User: Which surface of the target does this minibinder cover? The target is a Flavobacterium helix-turn-helix protein, possibly just one domain of it.

Target sequence: MNMVIGNKLKNLRKDKNMSQEQVADFLNISQSAYARMERGESTSWASHFTKICELFEIAPEELVKKEIVNDTEN

Starting binder, 78 residues: SNPPATLSDIILLLKGVIVAYPEAKDETKELIRLVESGSPEDLKEAARRAKKLKEDSRDKNEFAFISFDHAAKALKAQ

Modelled complex:
Amino acid sequence: MNMVIGNKLKNLRKDKNMSQEQVADFLNISQSAYARMERGESTSWASHFTKICELFEIAPEELVKKEIVNDTEN
Amino acid sequence: SNPPATLSDIILLLKGVIVAYPEAKDETKELIRLVESGSPEDLKEAARRAKKLKEDSRDKNEFAFISFDHAAKALKAQ
Repeated sequence: MNMVIGNKLKNLRKDKNMSQEQVADFLNISQSAYARMERGESTSWASHFTKICELFEIAPEELVKKEIVNDTEN
Repeated sequence: SNPPATLSDIILLLKGVIVAYPEAKDETKELIRLVESGSPEDLKEAARRAKKLKEDSRDKNEFAFISFDHAAKALKAQ
């Protein structure tokens, strides 16, 4: 799940054409702290959940949803 | 209602837990109601329940485990 959340964050960031530093700035954390979230090495995304959903314009259900196969697994 | 930012984060996480970990849906809904109440007594009980739910979810659902752990810690800081 933590690695799944990290990969989801990465894909959402790339879809918005944002760097890790830009997302980190929005969350008011260091770029390295954000990079750890994407790599599944940190659970601190729980502390920033509201801002993450706000930035990527998603509902919490979308971030945690189990993979439903739509031919878009990547 | 506009709960403090910390409580808002907890409520949003727990709503995600209902979807991610439906086995504890009823318990998670009750936890949300306690947090939404905001009274000192309800927040203390919410912290106790979040700690219990964290341990019950260990090795069953990592999102729920992390979310309940965060909730328990944040509620104790209240």

Model: It covers a largely helical patch formed by the target's N-terminus and the stretches Thr43 to Thr50 and Pro60 to Val64. From binder helix 1, Leu12 and Leu13 meet target Phe49, while from helix 4, Phe63 lies against target Ile5, Trp45, Phe49 and Val64. All structures here are computed models, and the binding outcomes are predictions drawn from them.

User: Each trial changes the working design, meaning the best binder so far. What does Asp9His do?

Model: Predicted affinity is about the same, so Asp9 stays. In helix 1, aspartate hydrogen-bonds to the side chain and backbone of target Thr50. Histidine still bonds to Thr50, adds a bond to the Ala46 backbone and touches Ser47, His48 and Phe49. Contacts lost at target Asn2 may offset these gains.

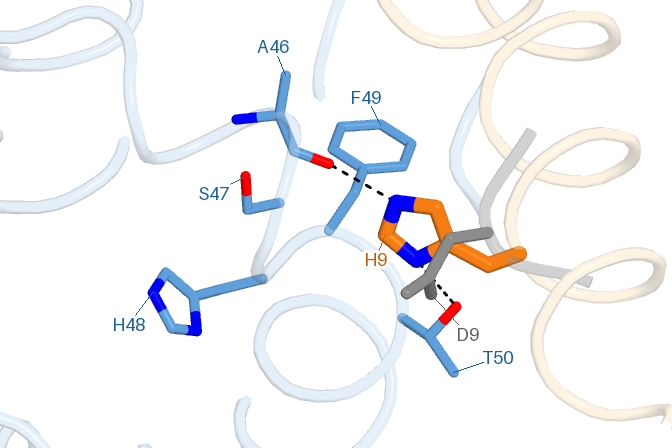
Asp9His, with the old side chain gray, the new one orange and target Ala46 through Thr50 blue. Here and below, any dashes link polar atoms that lie close in one sampled model; some don't hold up in repeat predictions, and the text doesn't count them.

User: What about Phe63Val with His70Met?

Model: Predicted affinity falls, and the pair is dropped. These helix 4 substitutions remove Phe63's ring from its hydrophobic patch and His70's from target Ala46 and Ser47. The variant cannot be placed reliably, and neither change can be singled out.

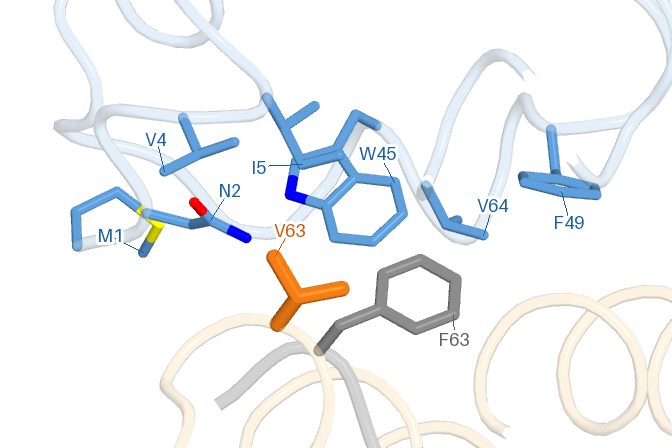
Phe63Val near target Ile5, Trp45, Phe49 and Val64.

User: And Glu62Asn?

Model: Predicted affinity rises, and Asn62 enters the working design. In helix 4, glutamate hydrogen-bonds to the backbone of target Met1 and Asn2, whereas the shorter, neutral asparagine simply rests against Asn2. Binder Ile66 loses touch with Asn2, but the backbone of binder Asp9 gains a hydrogen bond to target Thr50, so the benefit may lie in how the whole binder settles.

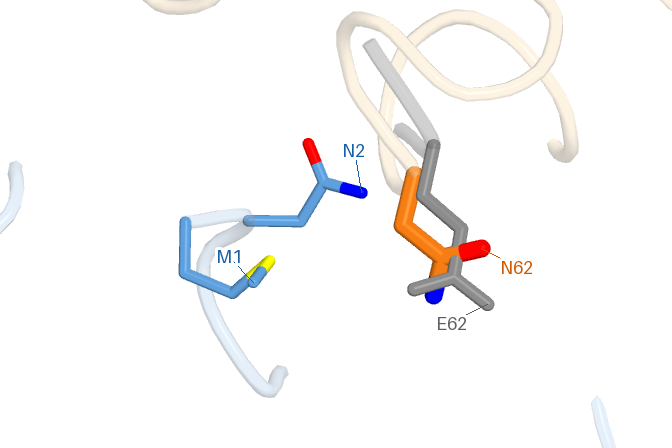
Glu62Asn beside target Met1 and Asn2.

User: What happens with Lys60Val plus Asn62Glu?

Model: This variant is predicted to bind more weakly and is set aside. Binder Lys60, in a loop, grazes target Asn2, while valine finds no consistent partner. Glu62 bonds to the backbone of target Met1. Undoing the previous gain could account for the decline, though valine's share is unknown.

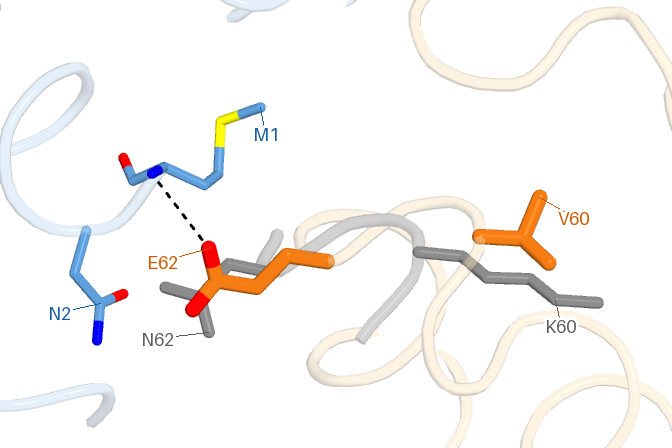
Asn62Glu and Lys60Val with target Met1 and Asn2.

User: How does His70Tyr fare?

Model: Predicted affinity is far lower, so His70 remains. Histidine lies against target Ala46 and Ser47, but the variant has no dependable modelled position, leaving the cause unexplained.

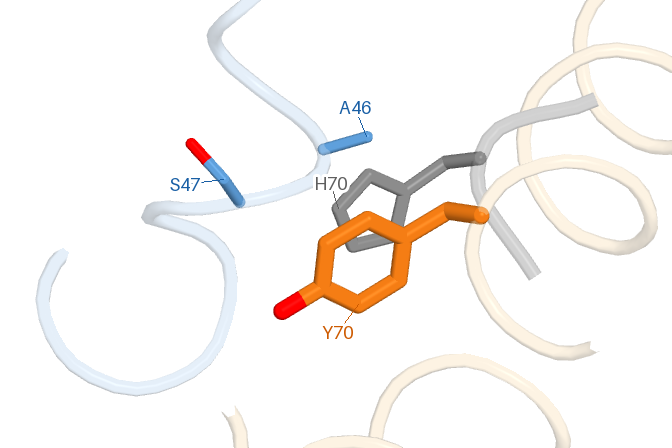
His70Tyr near target Ala46 and Ser47.

User: What about Lys15Tyr?

Model: Predicted affinity falls sharply, and lysine stays. From helix 1, it only brushes target Pro60 and Glu61. The tyrosine variant's placement is uncertain, but losing a positive charge near that glutamate may be costly.

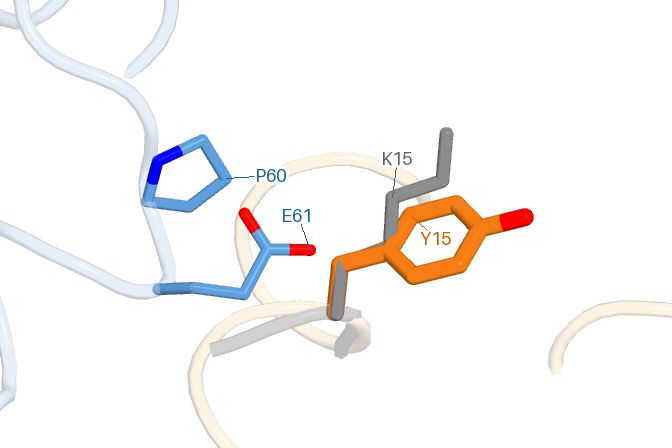
Lys15Tyr laid onto the earlier design's pose, beside target Pro60 and Glu61.

User: And Leu13His?

Model: Predicted affinity is lower, so Leu13 is retained. This helix 1 leucine fits against target Trp45, Ala46 and Phe49. Histidine keeps Phe49 and bonds to the Ala46 backbone, but leaves Trp45. The binder shifts: its Phe63 and Ile66 reach target Ala46, Phe63 loses target Ile5, and Asp9 loses its backbone-mediated bonds with target Thr50. The new hydrogen bond seems a poor trade.

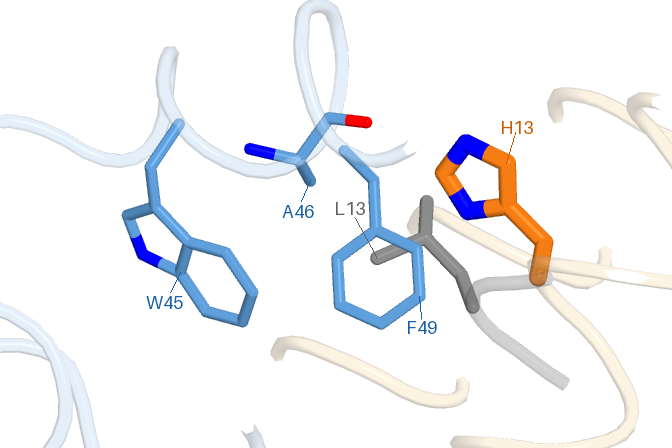
Leu13His with target Trp45, Ala46 and Phe49.

User: What does Asp9Ser do?

Model: The binder is predicted to bind much more weakly, so it keeps Asp9. No trustworthy complex emerges. Serine may be too short to sustain the hydrogen bonding to target Thr50 that both aspartate and histidine provide.

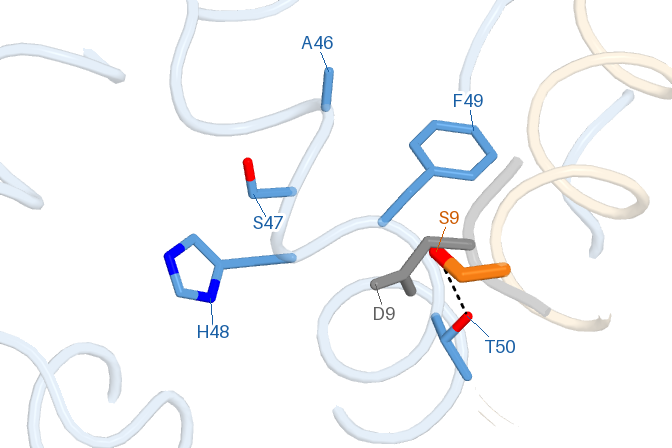
Asp9Ser beside target Ala46 through Thr50.

User: How about Lys60Asp?

Model: Predicted affinity falls, and Lys60 stays. Lysine skims target Asn2, and aspartate is similarly marginal at Met1 and Asn2. These contacts do not explain the result, though the charge reversal or an effect on the binder's loop might.

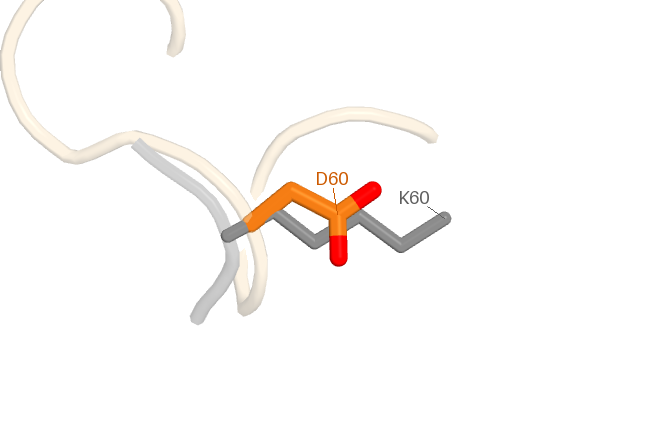
Lys60Asp, with no target residue close enough to be drawn.

User: And Leu13Gln?

Model: Predicted affinity is lower, and leucine remains. Like histidine, glutamine bonds to the backbone of target Ala46 and keeps Phe49 but gives up Trp45. The same contacts with target Thr50 and Ile5 disappear, although binder Leu12 now reaches target Cys53 and binder Lys15 settles on target Pro60. Together, the two polar replacements suggest that this site prefers a hydrophobic side chain.

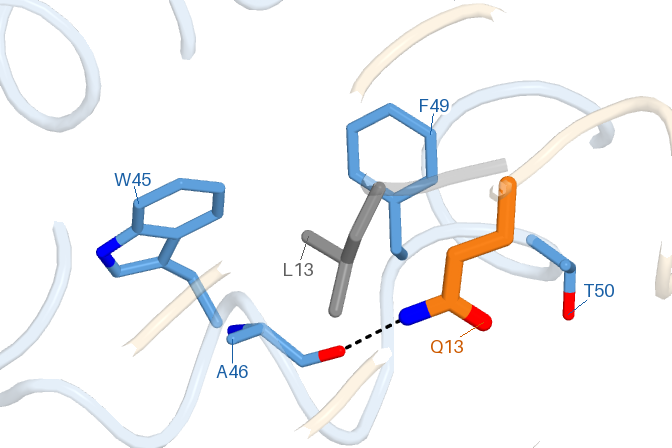
Leu13Gln with target Trp45, Ala46, Phe49 and Thr50.

User: What comes of Ile66Thr?

Model: It is predicted to bind more weakly and is not kept. Both side chains reach from helix 4 to target Thr43 and Trp45. With the partners unchanged, the likely cost is placing a polar hydroxyl where hydrocarbon better suits the tryptophan ring.

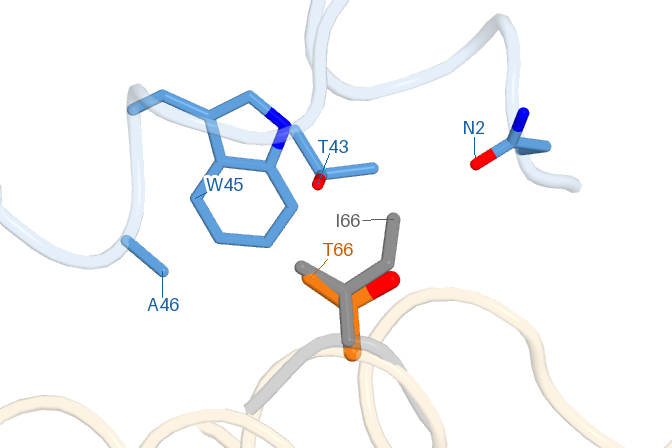
Ile66Thr near target Asn2, Thr43, Trp45 and Ala46.

User: And Phe63Trp?

Model: Predicted affinity falls steeply, so Phe63 stays. Phenylalanine nestles among target Ile5, Trp45, Phe49 and Val64. Tryptophan's larger ring may not fit there, although no reliable structure is available to show a clash.

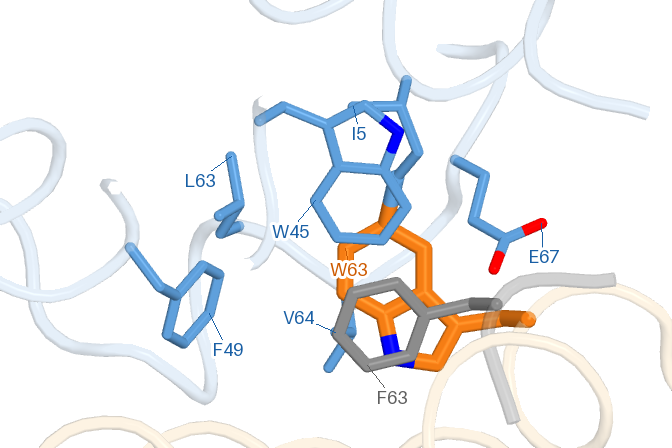
Phe63Trp among target Ile5, Trp45, Phe49 and Val64.

User: What about Ser8Lys with Lys15Arg?

Model: Predicted affinity is far higher, and both join the working design. In helix 1, Lys8 lies against target Thr50, which serine hardly reaches. Arg15 turns a glancing approach to target Pro60 and Glu61 into close packing and a salt bridge with Glu61. Arginine's long reach and broad charged tip plausibly help, but this trial cannot divide the credit.

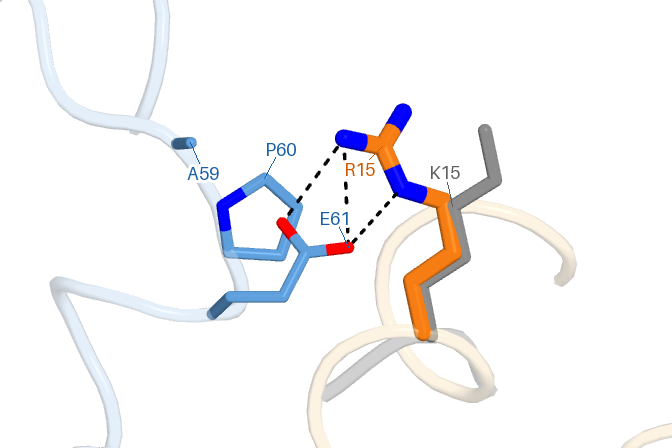
Lys15Arg beside target Ala59, Pro60 and Glu61.

User: How does Ile66Val compare?

Model: Predicted affinity is essentially unchanged, and Ile66 stays. Valine preserves the contacts with target Thr43 and Trp45. It is about the size of threonine, which suggests that polarity matters more here than a small loss of bulk.

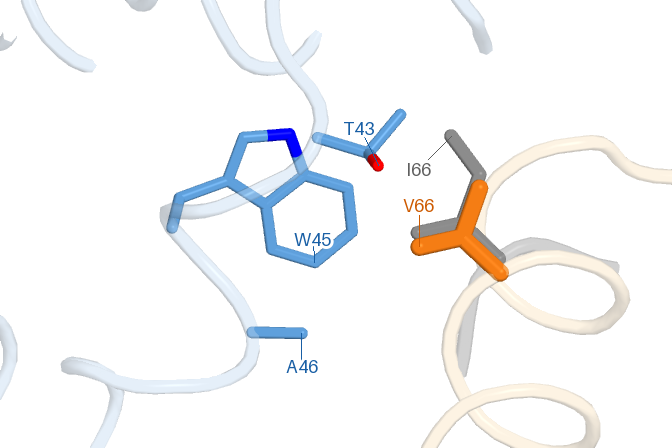
Ile66Val with target Thr43, Trp45 and Ala46.

User: And Arg15Met?

Model: The variant is predicted to bind far more weakly, so Arg15 is kept. Its position on the target is unresolved, but neutral methionine cannot replace the salt bridge to target Glu61. As with tyrosine, the result points to a need for positive charge.

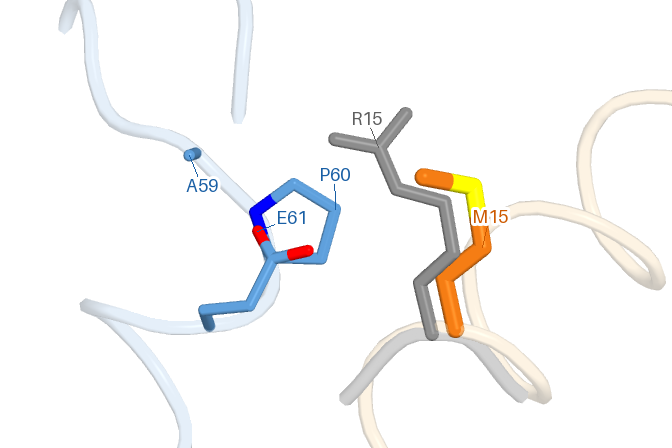
Arg15Met near target Ala59, Pro60 and Glu61.

User: What do Asn62Trp and Ile66Leu do together?

Model: Predicted affinity is much lower, and neither is adopted. Where asparagine touches target Asn2, tryptophan spreads over Met1, Asn2, Val4 and Ile5. Leucine keeps target Thr43 but loses Trp45. Either substitution could be responsible, and wider contact alone evidently does not ensure a better prediction.

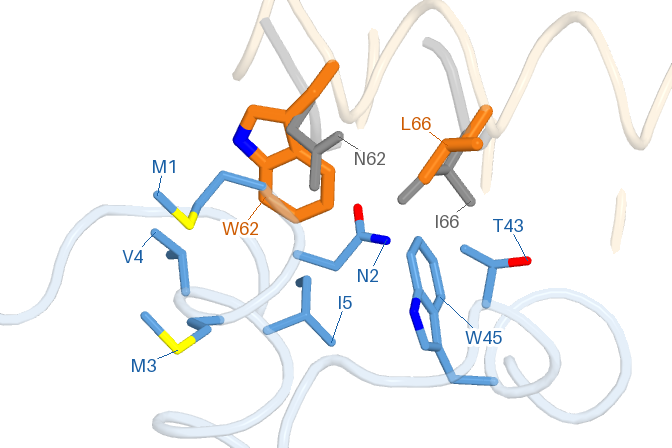
Asn62Trp and Ile66Leu with target Met1 through Ile5, Thr43 and Trp45.

User: What about His70Phe?

Model: The binder is predicted to bind more tightly, and Phe70 is carried forward. Both rings sit against target Ala46 and Ser47. The contacts alone do not explain the gain, though a less polar, six-membered ring may cover these small residues better.

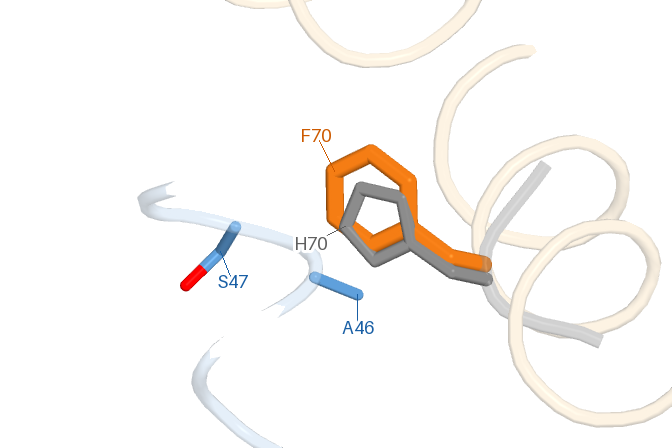
His70Phe beside target Ala46 and Ser47.

User: And Phe70Tyr?

Model: Predicted affinity holds roughly level, so Phe70 stays. Tyrosine covers the same target residues, Ala46 and Ser47, with no apparent benefit from its hydroxyl. Yet it fares very poorly in the earlier design lacking Lys8 and Arg15, so its effect seems to depend on the rest of the interface.

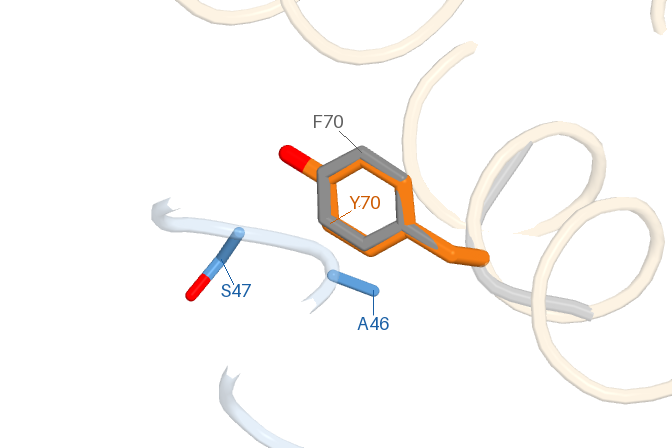
Phe70Tyr beside target Ala46 and Ser47.

User: What happens with Arg15Lys plus Asn62Glu?

Model: Predicted affinity falls a long way, and neither is kept. Lysine loses the salt bridge and scarcely reaches target Pro60 and Glu61. Glu62 touches target Met1 and Asn2 but lacks the hydrogen bond to Asn2 that binder Asn62 makes in the working design. Both losses may contribute, and keeping binder Lys8 does not make up for them.

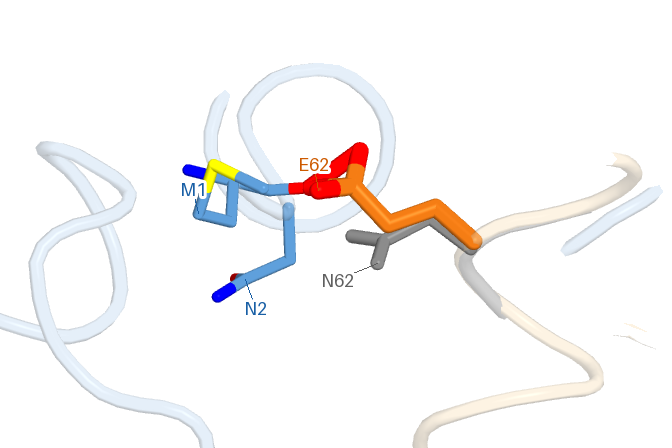
Asn62Glu with target Met1 and Asn2.

User: Which design is best overall?

Model: The one carrying Ser8Lys, Lys15Arg, Glu62Asn and His70Phe. Its predicted affinity is far higher than the starting binder's, and its interface is modelled with confidence.

Final sequence: SNPPATLKDIILLLRGVIVAYPEAKDETKELIRLVESGSPEDLKEAARRAKKLKEDSRDKNNFAFISFDFAAKALKAQ

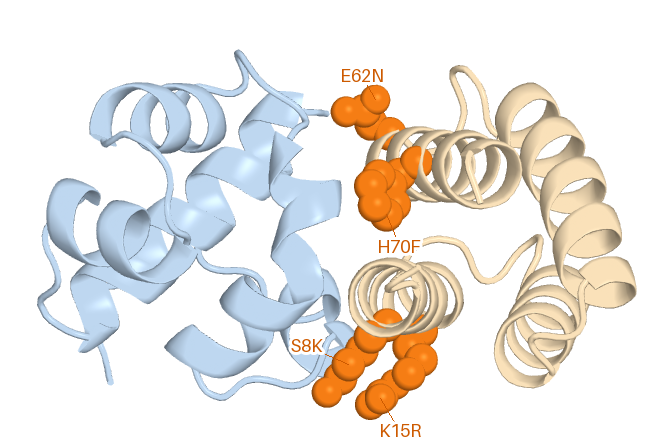
The final complex, with the target pale blue, the binder pale orange and side chains that differ from the start as orange spheres.

User: So what does this target want from a binder?

Model: The predictions favor a closely fitted hydrophobic center over target Trp45 and Phe49, built from binder Leu13, Phe63 and isoleucine or valine at 66. Beside it, they favor phenylalanine at 70 over target Ala46 and Ser47, with tyrosine comparable only in the later design. Binder Leu12, Val19 and Ala20 add packing, though no trial varies them.

Around that center, they favor binder Asp9, or histidine, hydrogen-bonding to target Thr50, binder Arg15 pairing with target Glu61, and binder Asn62 at the target's N-terminus. Binder Lys8 also meets Thr50, but its own contribution is untested.

They disfavor polar residues at binder positions 13 and 66, tryptophan at 63, serine at 9, aspartate at 60 and loss of the positive charge at 15.